# A minibinder against a Providencia helix-turn-helix protein

A helical phenylalanine, surrounded by isoleucines, a valine and a methionine, was the landmark of this site on a DNA-binding helix-turn-helix protein from Providencia. The structures were modeled, so every effect on binding is a prediction, not a measurement.

Target sequence: MNNNHTISEIIGHKIKFIRERKKLPLQEVADAVGIDEMQQIRYEKGQSRIPIDKLKQYADYFGINMVTFFIFTEVEKKKIREHVKKTEKFIS

Starting binder, 77 residues: MSKAERARAIRIPANHVRELAAGLRERRAQGLAGDENTQLLRQVTLEVVDENLASPDIEPDVKAFFERVRREFPAPQ

Modelled complex:
Amino acid sequence: MNNNHTISEIIGHKIKFIRERKKLPLQEVADAVGIDEMQQIRYEKGQSRIPIDKLKQYADYFGINMVTFFIFTEVEKKKIREHVKKTEKFIS
Amino acid sequence: MSKAERARAIRIPANHVRELAAGLRERRAQGLAGDENTQLLRQVTLEVVDENLASPDIEPDVKAFFERVRREFPAPQ
Repeated sequence: MNNNHTISEIIGHKIKFIRERKKLPLQEVADAVGIDEMQQIRYEKGQSRIPIDKLKQYADYFGINMVTFFIFTEVEKKKIREHVKKTEKFIS
Repeated sequence: MSKAERARAIRIPANHVRELAAGLRERRAQGLAGDENTQLLRQVTLEVVDENLASPDIEPDVKAFFERVRREFPAPQ
């Protein structure tokens, strides 16, 4: 078993990458999926588990296939490994 | 929630698992079965399957569907 971190952290970072690439403010994305800005921040940081139904809502809003949330570029993978390594230090 | 409402609610995750499984089949067809992204997709798909298989209200046809997905995409050894 590898030393992976929570899937919530990984998916949250993907949502953040997409939002930032599209230059969308947190409030706009949160409104689109029916949550407040604080919950959006918690999702993007991986501090709350994102239900699969909510992930579908993000996919519909961003105009992408839900599978895309699990397909990471090499740059994105590097950023996630760096962030996850930091979190592991503080959680362990 | 009533028992009937809980059974109907499980059909929504089943629809999402169907989409994720289709993604897994597509990546397998492209020769990407061992790719890190494909393994993440499989892990998430199986977690949703296992969470919903734990429901006591799961209908037999939905249970059989989840079990079939689990057999098709087993975790690597």

That phenylalanine was the target's F70. The binder met the site with two helices: helix 1 lay against target I52, D53, K56 and M66, helix 2 against I7, I10 and F72, and both reached F70. Each variant carried one binder edit and was compared with its parent, the best design up to that point.

## H16Y

H16Y was predicted to destabilize the complex. In helix 1, histidine had packed against target I52, D53, K56 and M66 and hydrogen-bonded to D53. Tyrosine kept the packing but lost the bond, which may account for the cost.

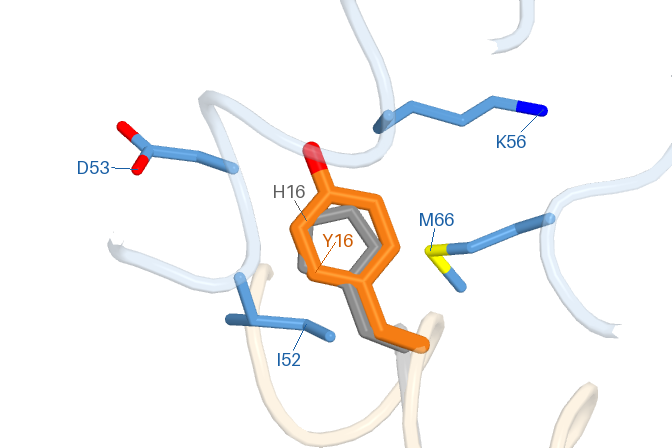
H16Y beside I52, D53, K56 and M66, with the old side chain gray, the new one orange and target residues blue. The close-ups each come from a single predicted structure, whose polar contacts are dashed; some don't hold up in repeat predictions, and the text doesn't count them.

## P13Y

P13Y tightened the binder's predicted hold. The proline in helix 1 had made no lasting target contact, whereas tyrosine lay against target I52 and D53. Its ring probably covered more of the isoleucine, and removing proline may also have steadied the helix. This variant became the parent.

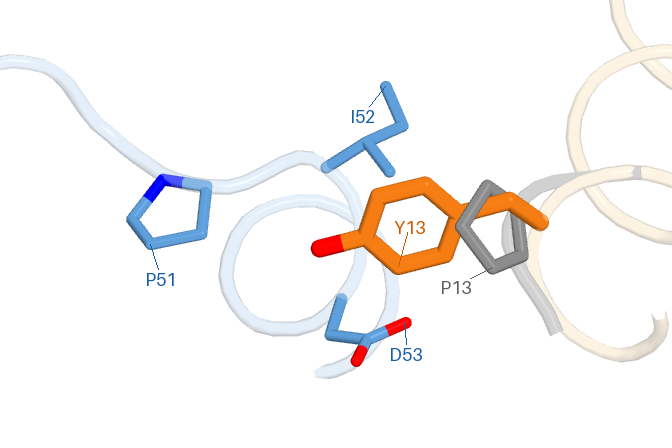
P13Y with target P51, I52 and D53.

## L20I

Carrying L20I, the modeled complex appeared far less stable than the parent. Leucine had reached from helix 1 to target M66 and F70; with isoleucine, no reliable binding arrangement emerged. The two are equal in size, so the likely problem was isoleucine's branch next to the backbone.

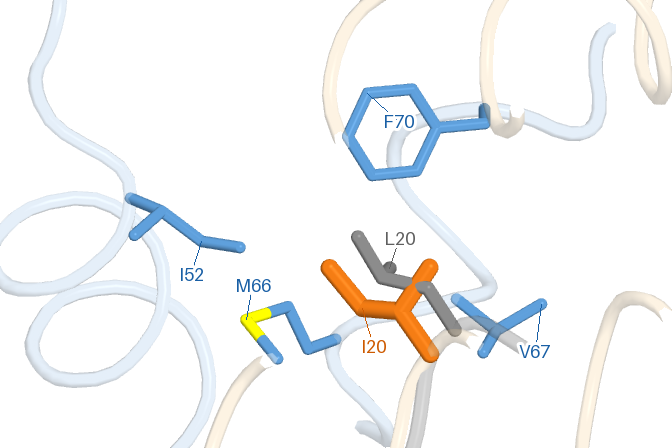
L20I with target I52, M66, V67 and F70.

## I12L

The I12L variant was predicted to bind about as well as the parent, and was not kept. This helix 1 isoleucine only grazed target D53, and leucine made no consistent contact, so little seemed to be at stake.

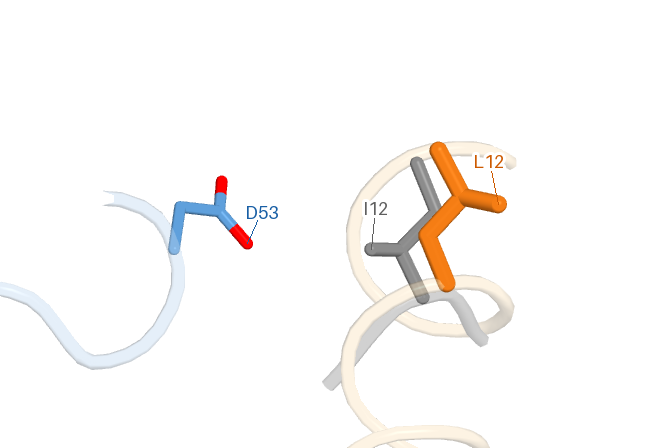
I12L near target D53.

## L41D

L41D strongly destabilized the predicted complex. Leucine in helix 2 had rested on target F70, and the aspartate variant had no dependable pose. A short, charged side chain would presumably give up that packing and be costly to strip of water.

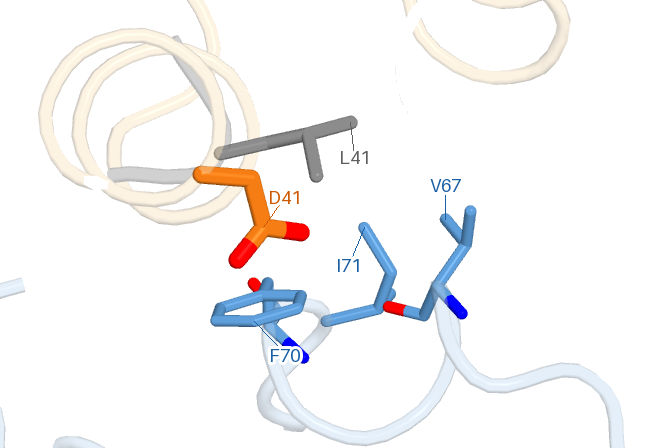
L41D, laid onto the earlier design's pose, with target V67, F70 and I71.

## E47A

E47A left the computed hold essentially as it was, and the parent stayed. The helix 2 glutamate merely brushed target I7. Alanine lost that touch, suggesting that the side chain had contributed little.

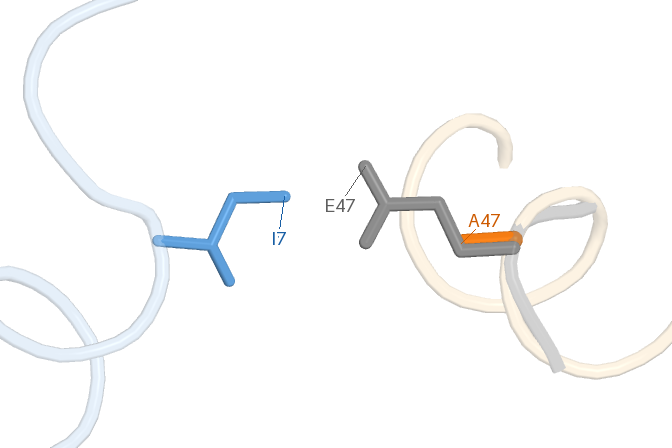
E47A near target I7.

## L20V

With L20V, the modeled complex looked much less stable than the parent. Leucine's packing on target M66 and F70 again gave way to an uncertain pose. Valine is shorter than isoleucine but shares its early branch, so both results pointed to a need for leucine's shape.

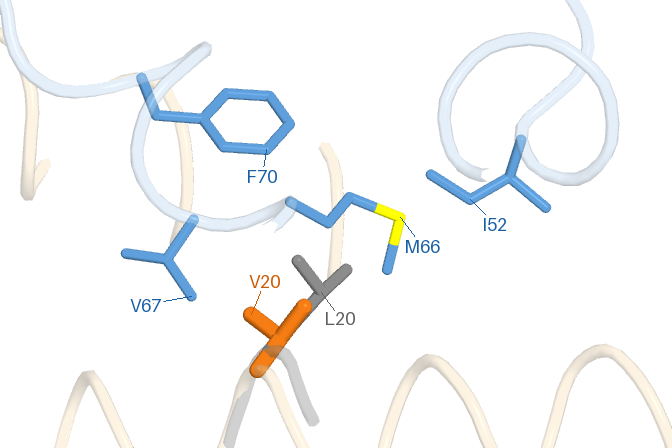
L20V, laid onto the earlier design's pose, with target I52, M66, V67 and F70.

## L41I

According to the prediction, L41I bound far worse than the parent. Isoleucine still met target F70, as leucine had, and also touched V67, so the contacts did not explain the loss. Together with the aspartate result, this suggested that the position needed both hydrophobicity and a particular shape.

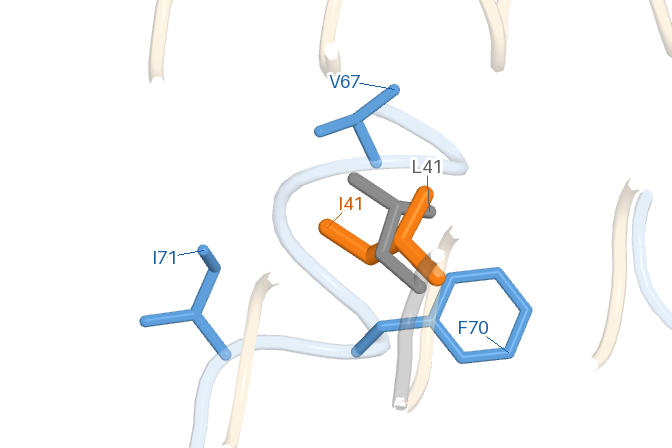
L41I with target V67, F70 and I71.

## E36Y

E36Y destabilized the modeled complex. The helix 2 glutamate had formed a salt bridge with target K77 and a hydrogen bond to the backbone of target M1; tyrosine simply leaned on K77. Elsewhere, binder L40 gained contact with target I7 while binder L20 lost F70. Giving up the charge pair was a plausible cause.

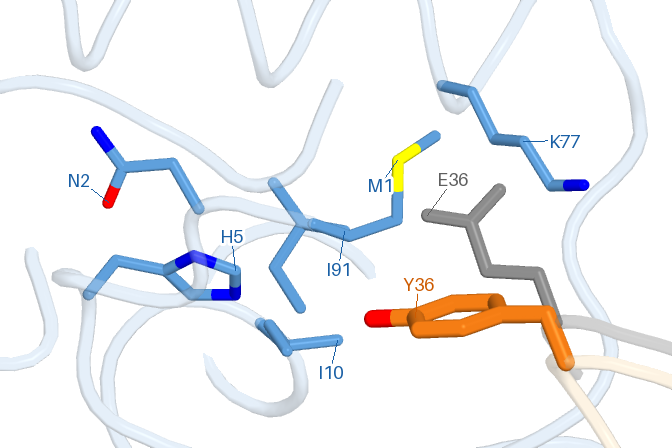
E36Y with target residues including M1 and K77.

## V44F

V44F gave a tighter predicted hold. Valine in helix 2 had touched target I7 and F70. Phenylalanine kept both and extended to I11, I52 and L55, apparently filling a hydrophobic hollow too deep for valine. Binder E19 also gained packing and a hydrogen bond with target N65, while binder L20 lost contact with F70. The edit was carried forward alongside P13Y.

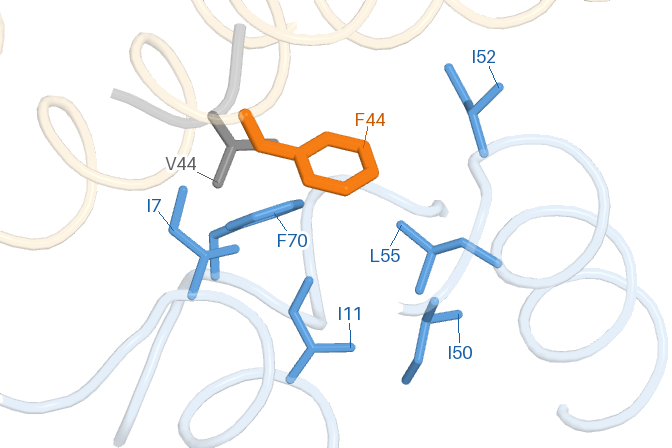
V44F among target I7, I11, I52, L55 and F70.

## N37F

The computed complex carrying N37F appeared far less stable than the parent. Asparagine in helix 2 had fitted against target F70 and I71, and in the starting design it also hydrogen-bonded to the F72 backbone. Phenylalanine yielded no trustworthy pose, perhaps because a bulky ring could neither fit there nor offer that bond.

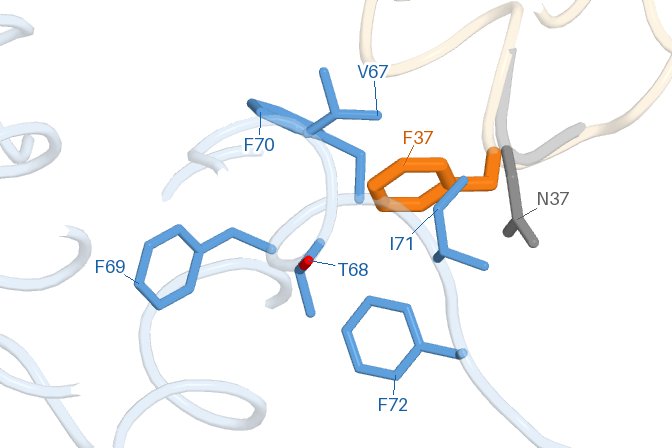
N37F, laid onto the earlier design's pose, with target F70, I71 and F72.

## V48R

The V48R variant was expected to bind worse than the parent. Like valine, arginine packed from helix 2 against target I52, and it added a hydrogen bond to the target's I50 backbone. It also brought a positive charge close to target R49, and repulsion probably outweighed the new bond.

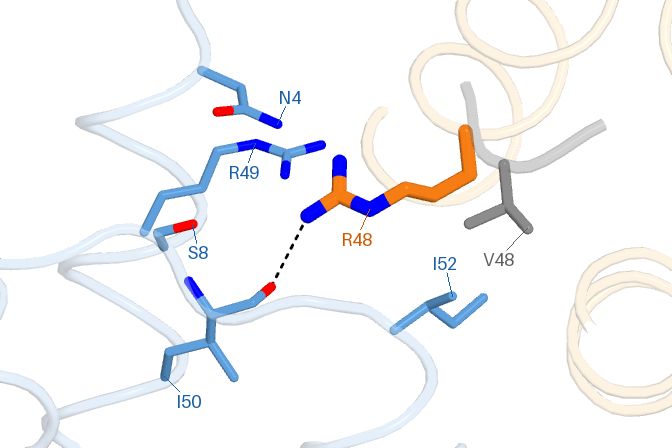
V48R with target R49, I50 and I52.

## H16Y alongside Y13 and F44

On this parent, H16Y left predicted stability about unchanged and was not adopted. Both rings packed on target I52, D53, K56 and M66, and binder Y13 gained a hydrogen bond to D53. Histidine no longer had its own bond to D53 to lose, which may explain why the swap was now tolerated.

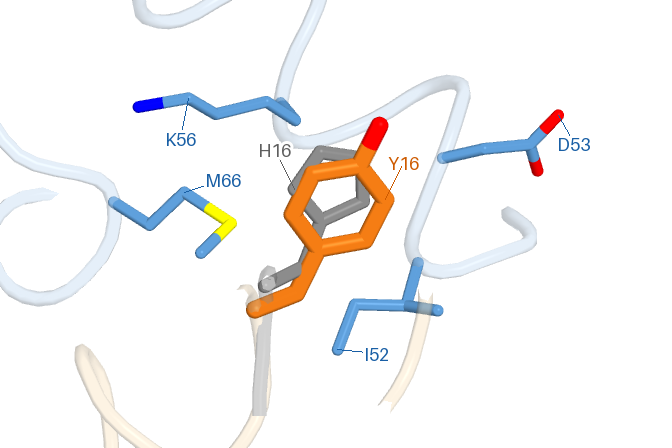
H16Y with target I52, D53, K56 and M66.

## Q43K

Q43K tightened the modeled hold. Glutamine and lysine both packed from helix 2 against target I7, and binder L40 now reached I7 too. Lysine's long aliphatic stem may have helped cover that isoleucine, although no salt bridge appeared and the contacts offered only a partial explanation. This variant became the parent.

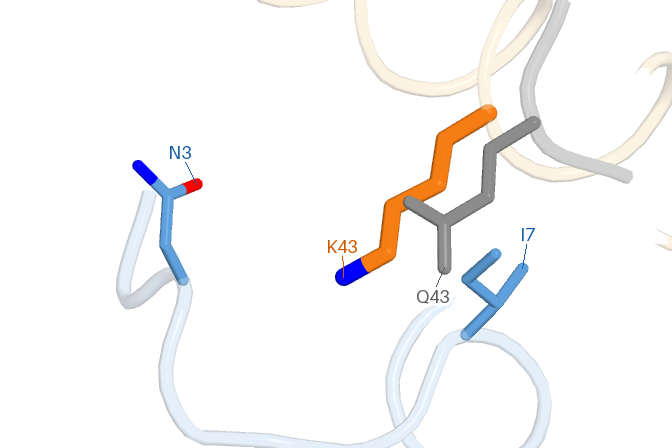
Q43K with target N3 and I7.

## L40Q

With L40Q, the predicted complex was less stable than the parent. Leucine in helix 2 had spanned target I7, I10, F70 and F72, while glutamine retained only I10. A polar amide was apparently a poor match for this hydrophobic cluster.

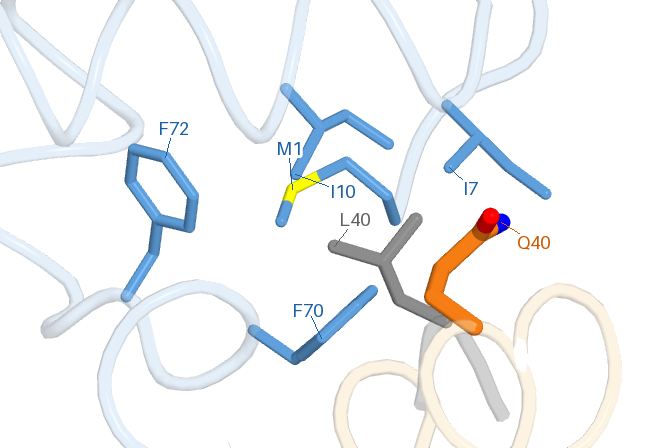
L40Q with target I7, I10, F70 and F72.

## H16Y alongside Y13, K43 and F44

Here H16Y was predicted to bind much like the parent, which was retained. Histidine packed on target I52, K56 and M66, and tyrosine added D53 to no evident benefit. Again, there was no histidine hydrogen bond to forfeit.

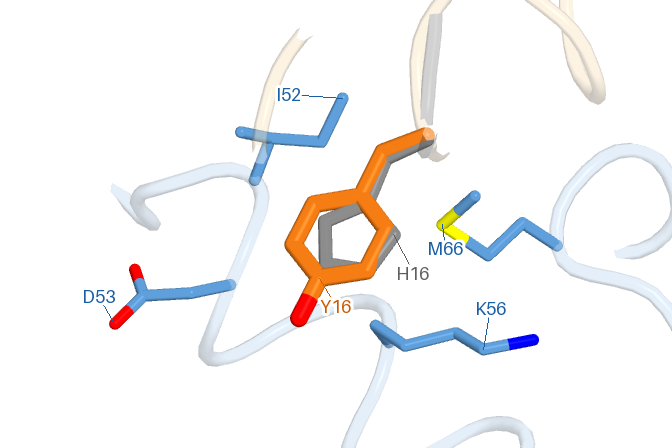
H16Y beside target I52, D53, K56 and M66.

## E47M

E47M made little difference to computed stability and was set aside. Glutamate skimmed target I7, and methionine skimmed R49 instead. As with alanine, the position seemed too peripheral to matter much.

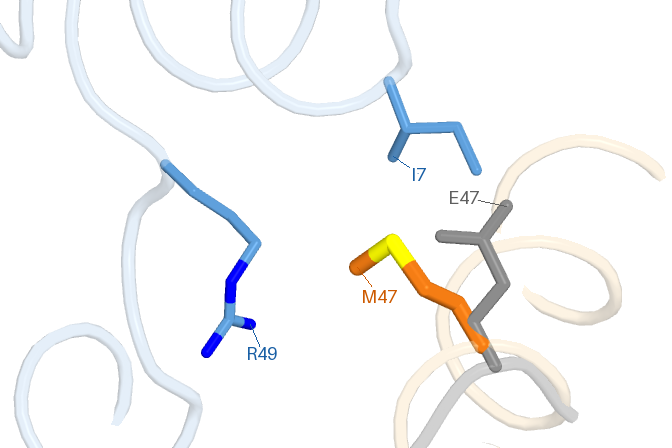
E47M near target I7 and R49.

## E19D

E19D left the predicted hold roughly as it was, so the parent stood. The helix 1 glutamate had formed a salt bridge with target K56, packed on N65 and M66, and hydrogen-bonded to N65 and the M66 backbone. The shorter aspartate only grazed M66 and V67. The contacts did not explain why this cost so little, though exposed polar interactions often gain little over contact with water.

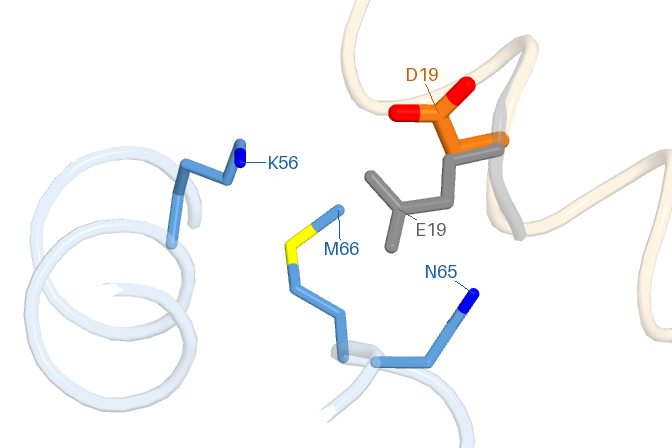
E19D with target K56, N65 and M66.

## The resulting design

The best design combined P13Y, V44F and Q43K. It was predicted to bind far better than the start, with a confidently modeled interface.

Final sequence: MSKAERARAIRIYANHVRELAAGLRERRAQGLAGDENTQLLRKFTLEVVDENLASPDIEPDVKAFFERVRREFPAPQ

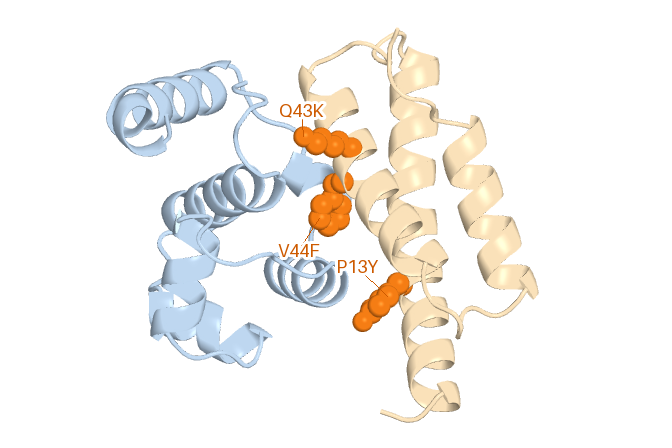
The whole final complex, with the target pale blue, the binder pale orange and side chains that differ from the start as orange spheres.

## What this target wants from a binder

The predictions favored well-fitted hydrophobic packing around target F70. On the binder, that meant leucine at 20 against M66, leucine at 41 against F70, and leucine at 40 across I7, I10, F70 and F72. Aromatic rings were favored where there seemed to be room: phenylalanine at 44 among target I7, I52, L55 and F70, and tyrosine at 13 over I52 and D53.

Around this core, the models preferred asparagine at binder position 37 by the target's F72 backbone, glutamate at 36 opposite K77, lysine at 43 along I7, and valine at 48 on I52. Tyrosine never improved on histidine at 16, and positions 12, 19 and 47 tolerated the edits tried. Binder R27 on target I71 and the salt bridge from binder E51 to target R49 persisted but went untested.

The predictions argued against side chains branched next to the backbone at 20 or 41, polar replacements at 40 or 41, a bulky ring at 37, loss of the acid at 36, and a positive charge at 48 beside target R49.